# Matching a two-helix minibinder to a mixed surface on an AsnC family regulator

The target is an AsnC family transcriptional regulator from Psychrobacter, a member of a family of DNA-binding proteins. The site poses a mixed chemical problem. Greasy and aromatic side chains sit beside charged ones, and strand and loop backbone offers polar groups that want hydrogen-bonding partners. A binder must cover the first, pair with the second and not neglect the third. The structures and the binding verdicts below all come from computation; nothing here was measured at the bench.

Target sequence: MKTPDLLDNFDKEILRTLQEDNKTSLKLLSEKVCLSIASVQRRIKKMEDSGVISTNTAVVDPIKIGKLITIVVEIHIEKSHSSKMDELKKSFSEPPIQQCYYVTGDADFILILVVSSMEEYSVIRKELFYDNPNIKWFRTMIVMDRVKSTLHQLI

Starting binder, a 75-residue minibinder: QRRRRRMRRKRRRMEQEIDEVEVAIEKMEEEISDSSDDDDDDDSKYRKELLKELRQLLKILEKDFREFMEAMRQQ

The two are predicted to dock like this:
């Protein structure tokens, strides 16, 4: 549950700092925002409990683990009942799909996948898209350059 | 007649996908050629690896298309 009016300027500075380096110590945060360590700790916990900080995870560079290929897929759906839409959203919420957006415009969904090879993608493509009767058509776009890819919010 | 329309649409989609990958390969080949004078960096190595994977995808799509066309002839 998100309430933007719960964030003061101290909370915002803590968030900005943690987005740059999530391992920033409570001591350094305390010094930067001029609050006690206990106060910073309570604010962080409150933001975690409320979901302002949604997750604390390591961000992995896919290229350095051999996932060289980022793929964008446009999905166009056959006109159908709303129950088919929910089923599709569920299937697109599972691995190997990294991101799935239900969008306005000509496409219905935009998917992001990161794979190690086109052979891997070919299997995913056939199973999730090509053989799926709910999909009118789909378009594969291979990312030629990851110009910018970040989860940072501008605070 | 309805089946025939569906198969023609599927054929066209497969052809379009092949064409799009061919265009991407040509584009990547141009980018690699333009940057070959400075080919020591990680971006150049990455683009060459990506080009190999694009060519592999094209082979997969062409195989699928040949199999589709053969299945159409058997009917």
């Amino acid at each position: 549950m998100k309430t933007p009016d719960l964030l003061d300027n101290f909370d915002k500075e803590i968030l900005r700092t943690l987005q740059e380096d999530n391992k920033t110590s409570l001591k350094l945060l305390s010094e930067k925002v001029c609050l006690s360590i206990a106060s910073v700790q309570r604010r962080i916990k409150k933001m975690e409990d409320s979901g302002v900080i949604s997750t604390n995870t390591a961000v992995v560079d896919p290229i350095k683990i051999g996932k060289l290929i980022t793929i964008v897929v446009e999905i166009h759906i056959e006109k159908s009942h709303s129950s088919k839409m929910d089923e599709l959203k569920k299937s697109f919420s599972e691995p190997p799909i990294q991101q799935c957006y239900y969008v306005t415009g000509d496409a219905d969904f935009i998917l992001i996948l990161v794979v190690s090879s086109m052979e891997e993608y070919s299997v995913i493509r056939k199973e999730l898209f090509y053989d799926n009767p709910n999909i009118k058509w789909f378009r594969t776009m291979i990312v030629m350059d990851r110009v910018k890819s970040t989860l940072h919010q501008l605070i | 007649q309805r089946r025939r329309r569906r198969m023609r649409r599927k054929r066209r989609r497969m052809e379009q996908e092949i064409d799009e990958v061919e265009v991407a390969i040509e584009k990547m080949e141009e980018e690699i050629s333009d940057s070959s004078d400075d080919d020591d960096d990680d971006d150049s190595k990455y683009r060459k690896e990506l080009l190999k994977e694009l060519r592999q995808l094209l082979k997969i799509l062409e195989k699928d298309f040949r199999e589709f066309m053969e299945a159409m002839r058997q009917q």

Two binder helices lie across the site. In the starting model, helix 1 faced the target's Tyr130, Trp137 and Arg139, while helix 2 covered Ile69, Met118 and Ile142. The target's Met144 lay within reach of both, and its Arg125 met acids from each helix. Each candidate below carried two edits to the current lead, and replaced it only if predicted to bind better.

## Helix 1 along the Trp137 to Arg139 strand

The first candidate carried E17H and E20L, both on helix 1. It scored about level with the starting design, which stayed the lead. Binder Glu17 had formed a salt bridge with the target's Arg125; His17 instead packed on Arg139 and Thr140 and hydrogen-bonded to the backbone of Thr140. Glu20 had paired with Arg139, whereas Leu20 scarcely met it. New polar contacts may have offset the lost charge pairs.

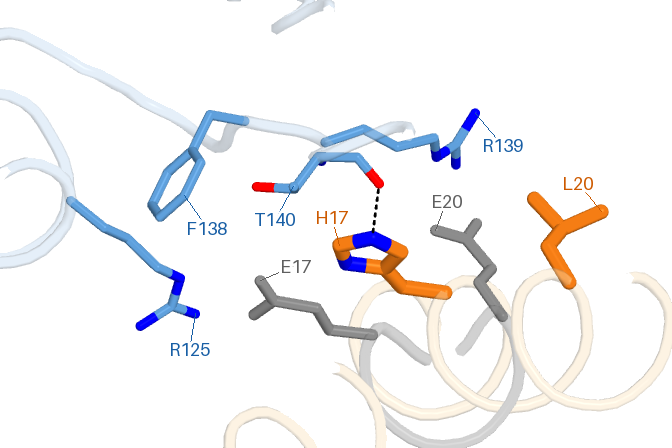
Close-up of E17H and E20L in the binder, new side chains orange and old ones gray, with the target's Arg125, Phe138, Arg139 and Thr140 in blue. Dashes in these pictures mark polar contacts in a single prediction; the text counts only contacts that most of the models share.

The next candidate paired R13Q with E20D. It is predicted to bind far better than the starting design, and became the current lead. Arg13 had packed only on the target's Trp137; Gln13 touched Tyr130, Trp137 and Phe138 and hydrogen-bonded to the backbone of Phe138. Asp20 kept the salt bridge to Arg139. Nearby, binder Arg9 gained a salt bridge with Glu78. A neutral, polar side chain probably suits this strand, though the two edits were not separated.

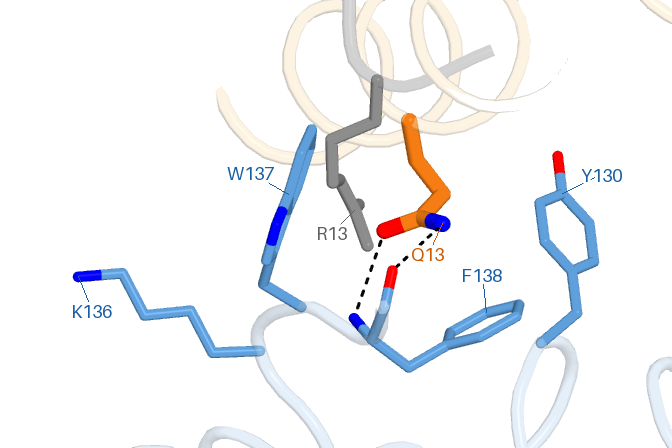
Close-up of R13Q in the binder, with the target's Tyr130, Lys136, Trp137 and Phe138.

Q13F came next, together with I60V on helix 2. This candidate scored far below the lead, which was kept. Phe13 still packed on the target's Tyr130, Trp137 and Phe138, but it could not make the side-chain hydrogen bond to the Phe138 backbone. Val60 held on to Ser122 and lost Glu119, which Ile60 had reached. The missing hydrogen bond is a plausible cause, with the shorter side chain at 60 possibly adding to it.

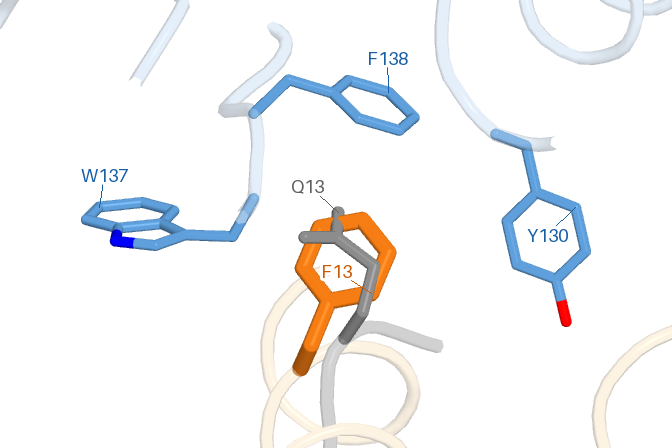
Close-up of Q13F in the binder, with the target's Tyr130, Trp137 and Phe138.

Another candidate joined Q13R to L61Q, returning arginine to position 13 and replacing a helix 2 leucine that had packed on the target's Arg125. It, too, is predicted to bind far worse, and the lead stood. The model gave no trustworthy placement for either new side chain, so the contacts cannot explain the drop. The starting design had been placed with Arg13, so that residue alone may not account for it.

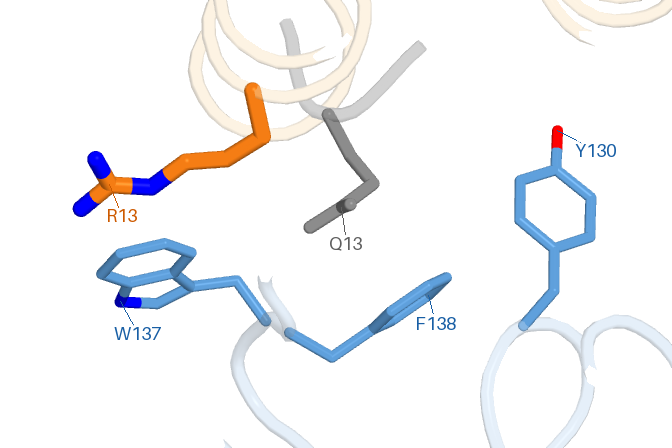
Close-up of Q13R in the binder, with the target's Tyr130, Trp137 and Phe138.

## Helix 2 between Ile69, Met118 and Ile142

Attention now moves to helix 2, with L50F and E53L in one candidate. It scored below the lead and was dropped. Leu50 had packed on the target's Ile69 and Met144; Phe50 shifted to Ile142, Val143 and Met144. Glu53 had packed on Ile69 and Ser117 while hydrogen-bonding to the backbone of Met118, but Leu53 kept only Ile69. The likely cost was that hydrogen bond, which leucine cannot supply, although the move at position 50 may also have mattered.

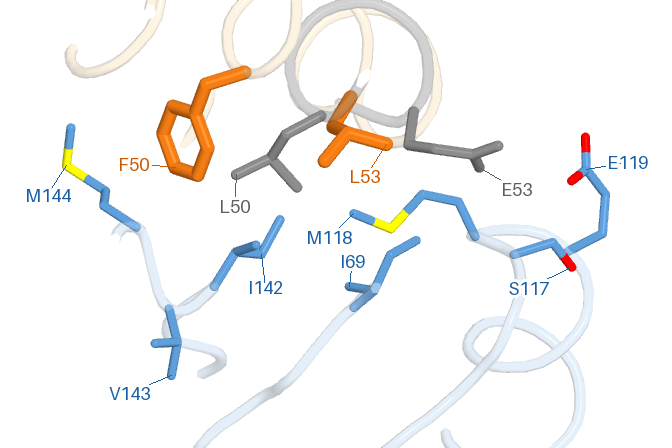
Close-up of L50F and E53L in the binder, with the target's Ile69, Ser117, Met118, Glu119, Ile142, Val143 and Met144.

E53I and L54V were then combined. The candidate is predicted to bind far worse, so the lead did not change. Ile53 packed on the target's Ile69 and Met118 but again gave up the hydrogen bond to the Met118 backbone. Val54 stayed on Ile142, as Leu54 had. Here as well, greasy contact seems a poor substitute for a polar group at 53, with the share of L54V unknown.

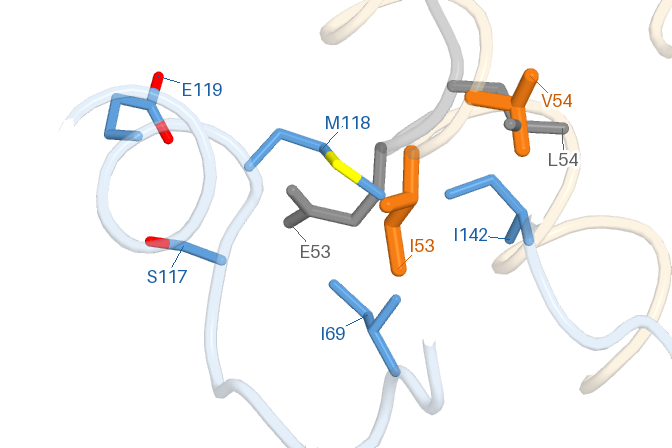
Close-up of E53I and L54V in the binder, with the target's Ile69, Ser117, Met118, Glu119 and Ile142.

One candidate touched both helices, with M14Y on helix 1 and Q56R on helix 2. Its score was nearly the same as the lead's, and the lead was retained. Tyr14 packed on the target's Tyr130, just as Met14 had. Gln56 had hydrogen-bonded to Glu119, which Arg56 hardly met despite its opposite charge. Binder Asp64 also lost its salt bridge with Arg125. Trading one large side chain for another at position 14 probably changed little.

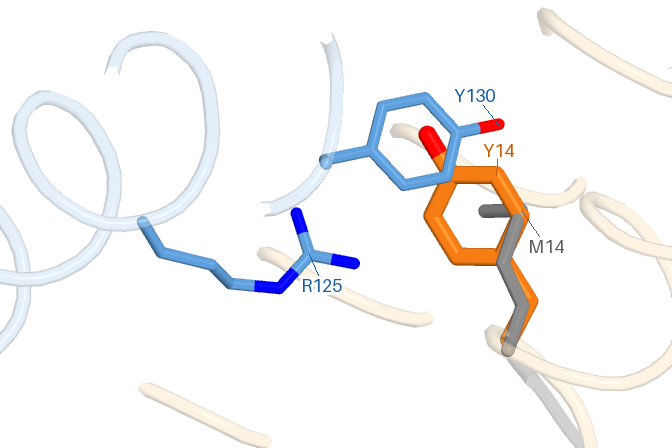
Close-up of M14Y in the binder, with the target's Arg125 and Tyr130.

E53Q and L57Y followed on helix 2. This candidate scored above the lead and took its place. Gln53 preserved every contact of Glu53, including the hydrogen bond to the target's Met118 backbone. Leu57 had packed on Met118 alone; Tyr57 covered Met118, Tyr121 and Ser122. Contacts from binder Gln56, Leu61 and Asp64 to Glu119 and Arg125 disappeared, yet the prediction improved. The broader reach of the tyrosine ring is a reasonable explanation, but the edits came as a pair.

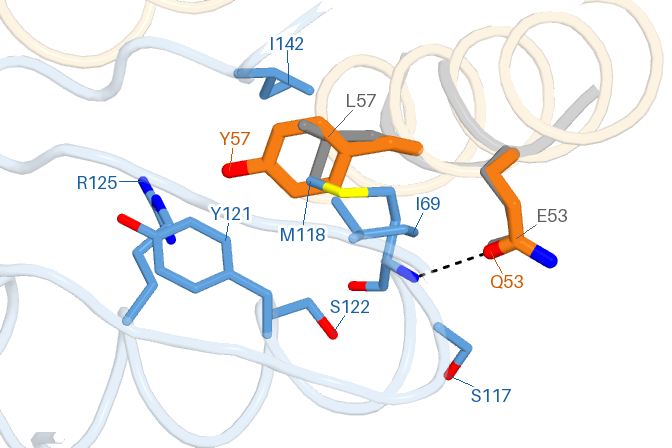
Close-up of E53Q and L57Y in the binder, with the target's Ile69, Ser117, Met118, Tyr121, Ser122, Arg125 and Ile142.

## The rim and the outward faces

At the edges of the interface, R9Q was joined with E49F. The result was roughly even with the lead, which remained in place. Arg9 had formed a salt bridge with the target's Glu78 and packed on Lys136; Gln9 hydrogen-bonded to Glu78 and to the backbone of Lys136, still packing on that lysine. Phe49 stayed on Leu68, where Glu49 had been, and added Ile69. Hydrogen bonds may have made up for the lost charge pair.

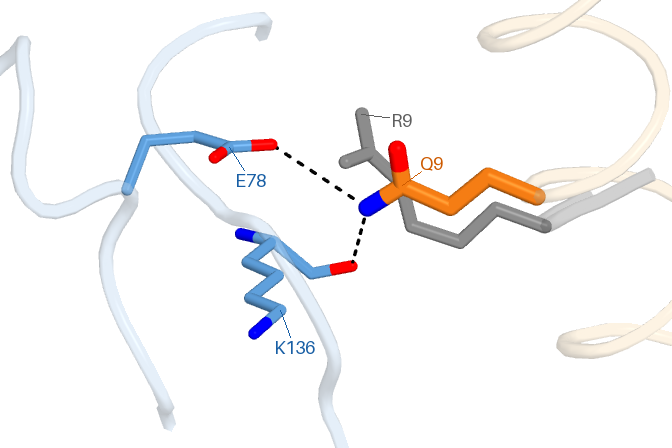
Close-up of R9Q in the binder, with the target's Glu78 and Lys136.

E22K on helix 1 and D39S in the loop between the helices made up another candidate. The prediction was essentially unchanged, and the lead was kept. Neither position had a lasting contact with the target before or after the edits, which fits the flat result.

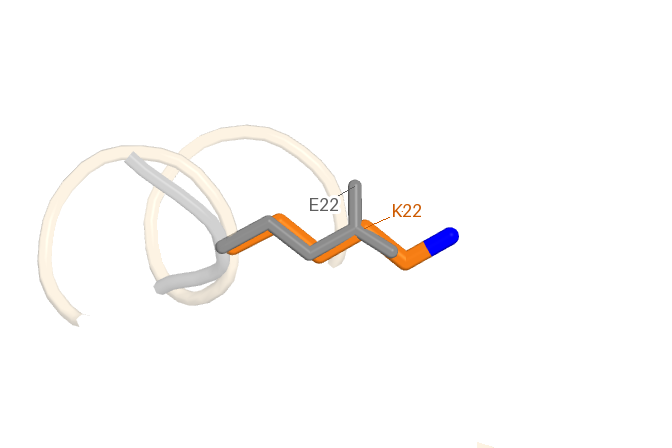
Close-up of E22K in the binder, where no target residue is close enough to be drawn.

Next came R12L and E17Q on helix 1. The candidate is predicted to bind worse than the lead and was set aside. Position 12 only grazed the target's Trp137 with either residue. Glu17 had paired with Arg125 and packed on Phe138; Gln17 kept Phe138 but offered Arg125 a hydrogen bond instead of a salt bridge. Losing the negative charge beside an arginine is the likelier cause, though R12L cannot be ruled out.

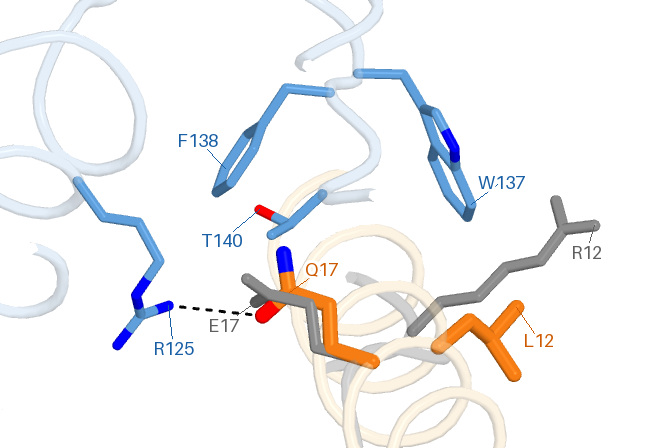
Close-up of E17Q and R12L in the binder, with the target's Arg125, Trp137, Phe138 and Thr140.

E49F returned, this time beside M72I near the end of helix 2. Again the score hardly moved, and the lead held. Phe49 packed on the target's Leu68 and Ile69, where Glu49 had touched only Leu68, while residue 72 had no steady contact in either form. The extra greasy contact at this edge brought no visible gain.

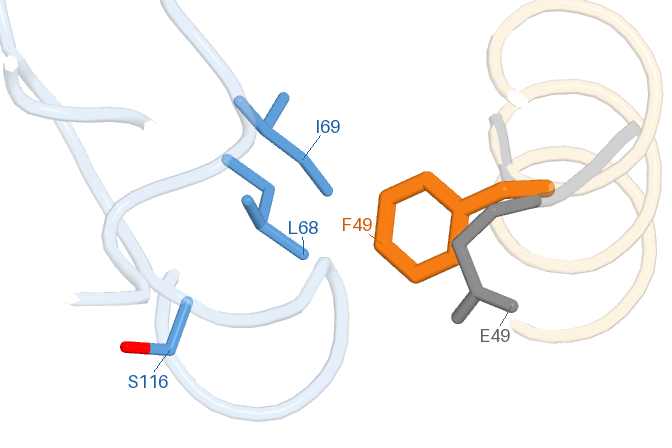
Close-up of E49F in the binder, with the target's Leu68, Ile69 and Ser116.

R8E and M28L were tried together on helix 1. This candidate came out on a par with the lead, which was not replaced. Residue 8 had no steady contact with the target before or after, and Leu28 packed on Met144 as Met28 had. One greasy side chain simply seems to have stood in for another.

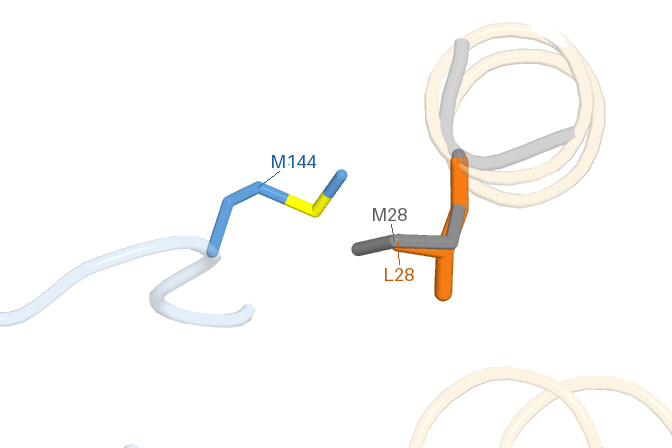
Close-up of M28L in the binder, with the target's Met144.

## Arg125 and the middle of helix 2

E17V was combined with F68L, a helix 2 position at the fringe of the target's Tyr130. The candidate scored far below the lead and was not carried forward. Val17 lost all steady contact with the target, giving up both the salt bridge to Arg125 and the packing on Phe138. Binder Asp64 picked up a salt bridge with Arg125, evidently without making good the loss. Residue 68 grazed Tyr130 in both forms, so the uncharged valine is the likelier culprit.

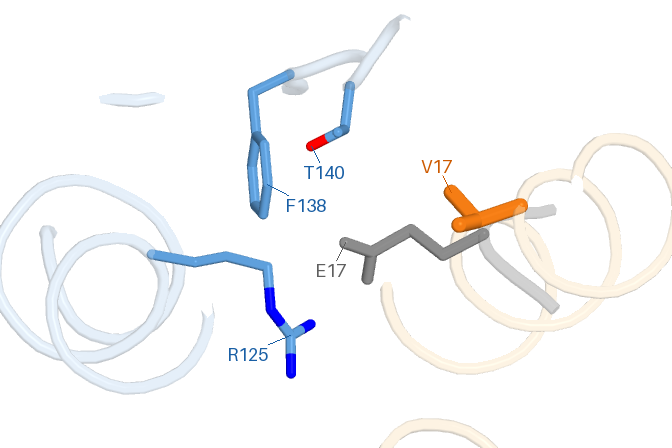
Close-up of E17V in the binder, with the target's Arg125, Phe138 and Thr140.

Two positively charged residues arrived together in Q53R and Y57K. The candidate is predicted to bind far worse, and the lead stayed. Gln53 had hydrogen-bonded to the target's Met118 backbone, and Tyr57 had covered Met118, Tyr121 and Ser122. Neither replacement could be placed with confidence, so there are no reliable new contacts to compare. Added positive charge near Arg125 may have contributed.

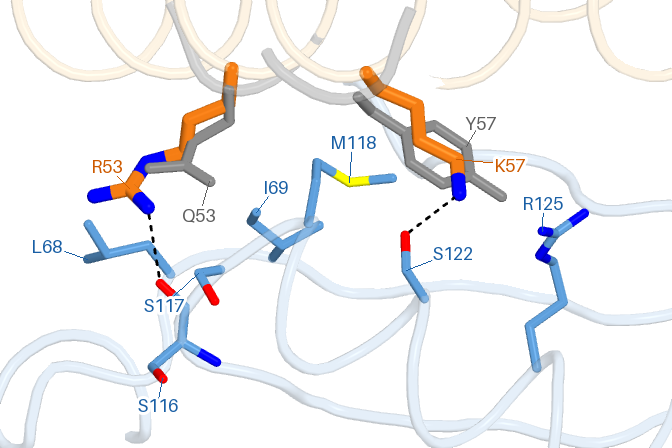
Close-up of Y57K and Q53R in the binder, with the target's Leu68, Ile69, Ser116, Ser117, Met118, Ser122 and Arg125.

Y57L and I60V trimmed two neighboring side chains on helix 2. This candidate scored below the lead, which was left as it was. Leu57 packed only on the target's Met118, without the tyrosine's reach to Tyr121 and Ser122. Val60 barely met Ser122 and lost Glu119. Smaller side chains probably left this patch less well covered, but the shares of the two edits are unknown.

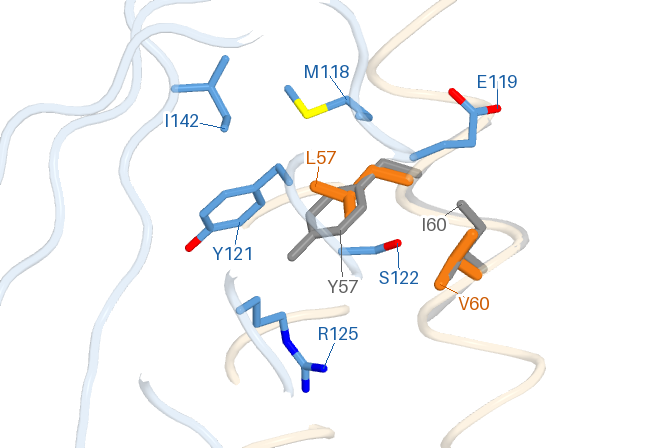
Close-up of Y57L and I60V in the binder, with the target's Met118, Glu119, Tyr121, Ser122, Arg125 and Ile142.

The best design overall was therefore the one that brought in E53Q and L57Y on top of R13Q and E20D. It is predicted to bind far better than the starting design.

Final binder: QRRRRRMRRKRRQMEQEIDDVEVAIEKMEEEISDSSDDDDDDDSKYRKELLKQLRQYLKILEKDFREFMEAMRQQ

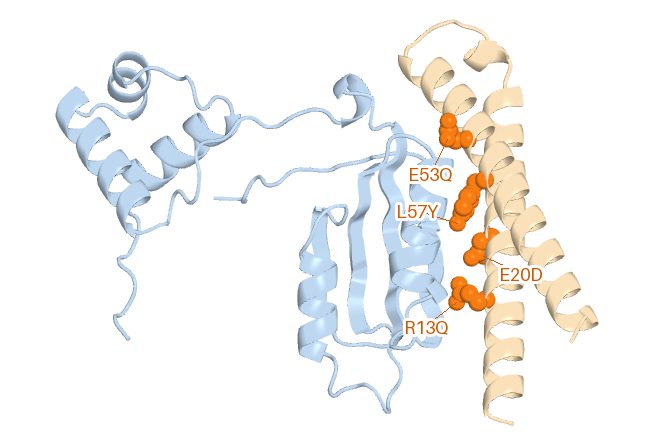
The whole final complex, target pale blue and binder pale orange, with the side chains that differ from the starting design as orange spheres.

## What this target wants from a binder

The predictions favor a neutral, polar residue at binder position 13, where glutamine can both lie against the target's Tyr130, Trp137 and Phe138 and hydrogen-bond to the strand backbone. Phenylalanine and arginine there both appeared in much weaker candidates, each alongside a second edit.

Position 53 calls for a side chain that hydrogen-bonds to the Met118 backbone. Glutamate and glutamine both did so, while candidates with leucine, isoleucine or arginine there fell behind. At 57, the broad, aromatic tyrosine is favored over leucine or lysine, and isoleucine at 60 looks safer than valine. These readings all rest on paired edits.

Opposite Arg125, an acid at position 17 is the best-supported choice in the later leads, where glutamine and especially valine came with losses. Histidine was tolerated in the starting design, so the preference may depend on context. Aspartate at 20 keeps a charge pair with Arg139, but its own contribution was never isolated.

Greasy residues suit positions 14, 28, 50 and 54, which cover Tyr130, Met144, Ile69 and Ile142. At the rim, positions 9 and 49 accepted different chemistry with little change, and positions 8, 22, 39 and 72, without steady contacts, offered little to gain. What the predictions most advise against is giving up a backbone hydrogen bond or a charge pair in the core of the site for greasy contact alone.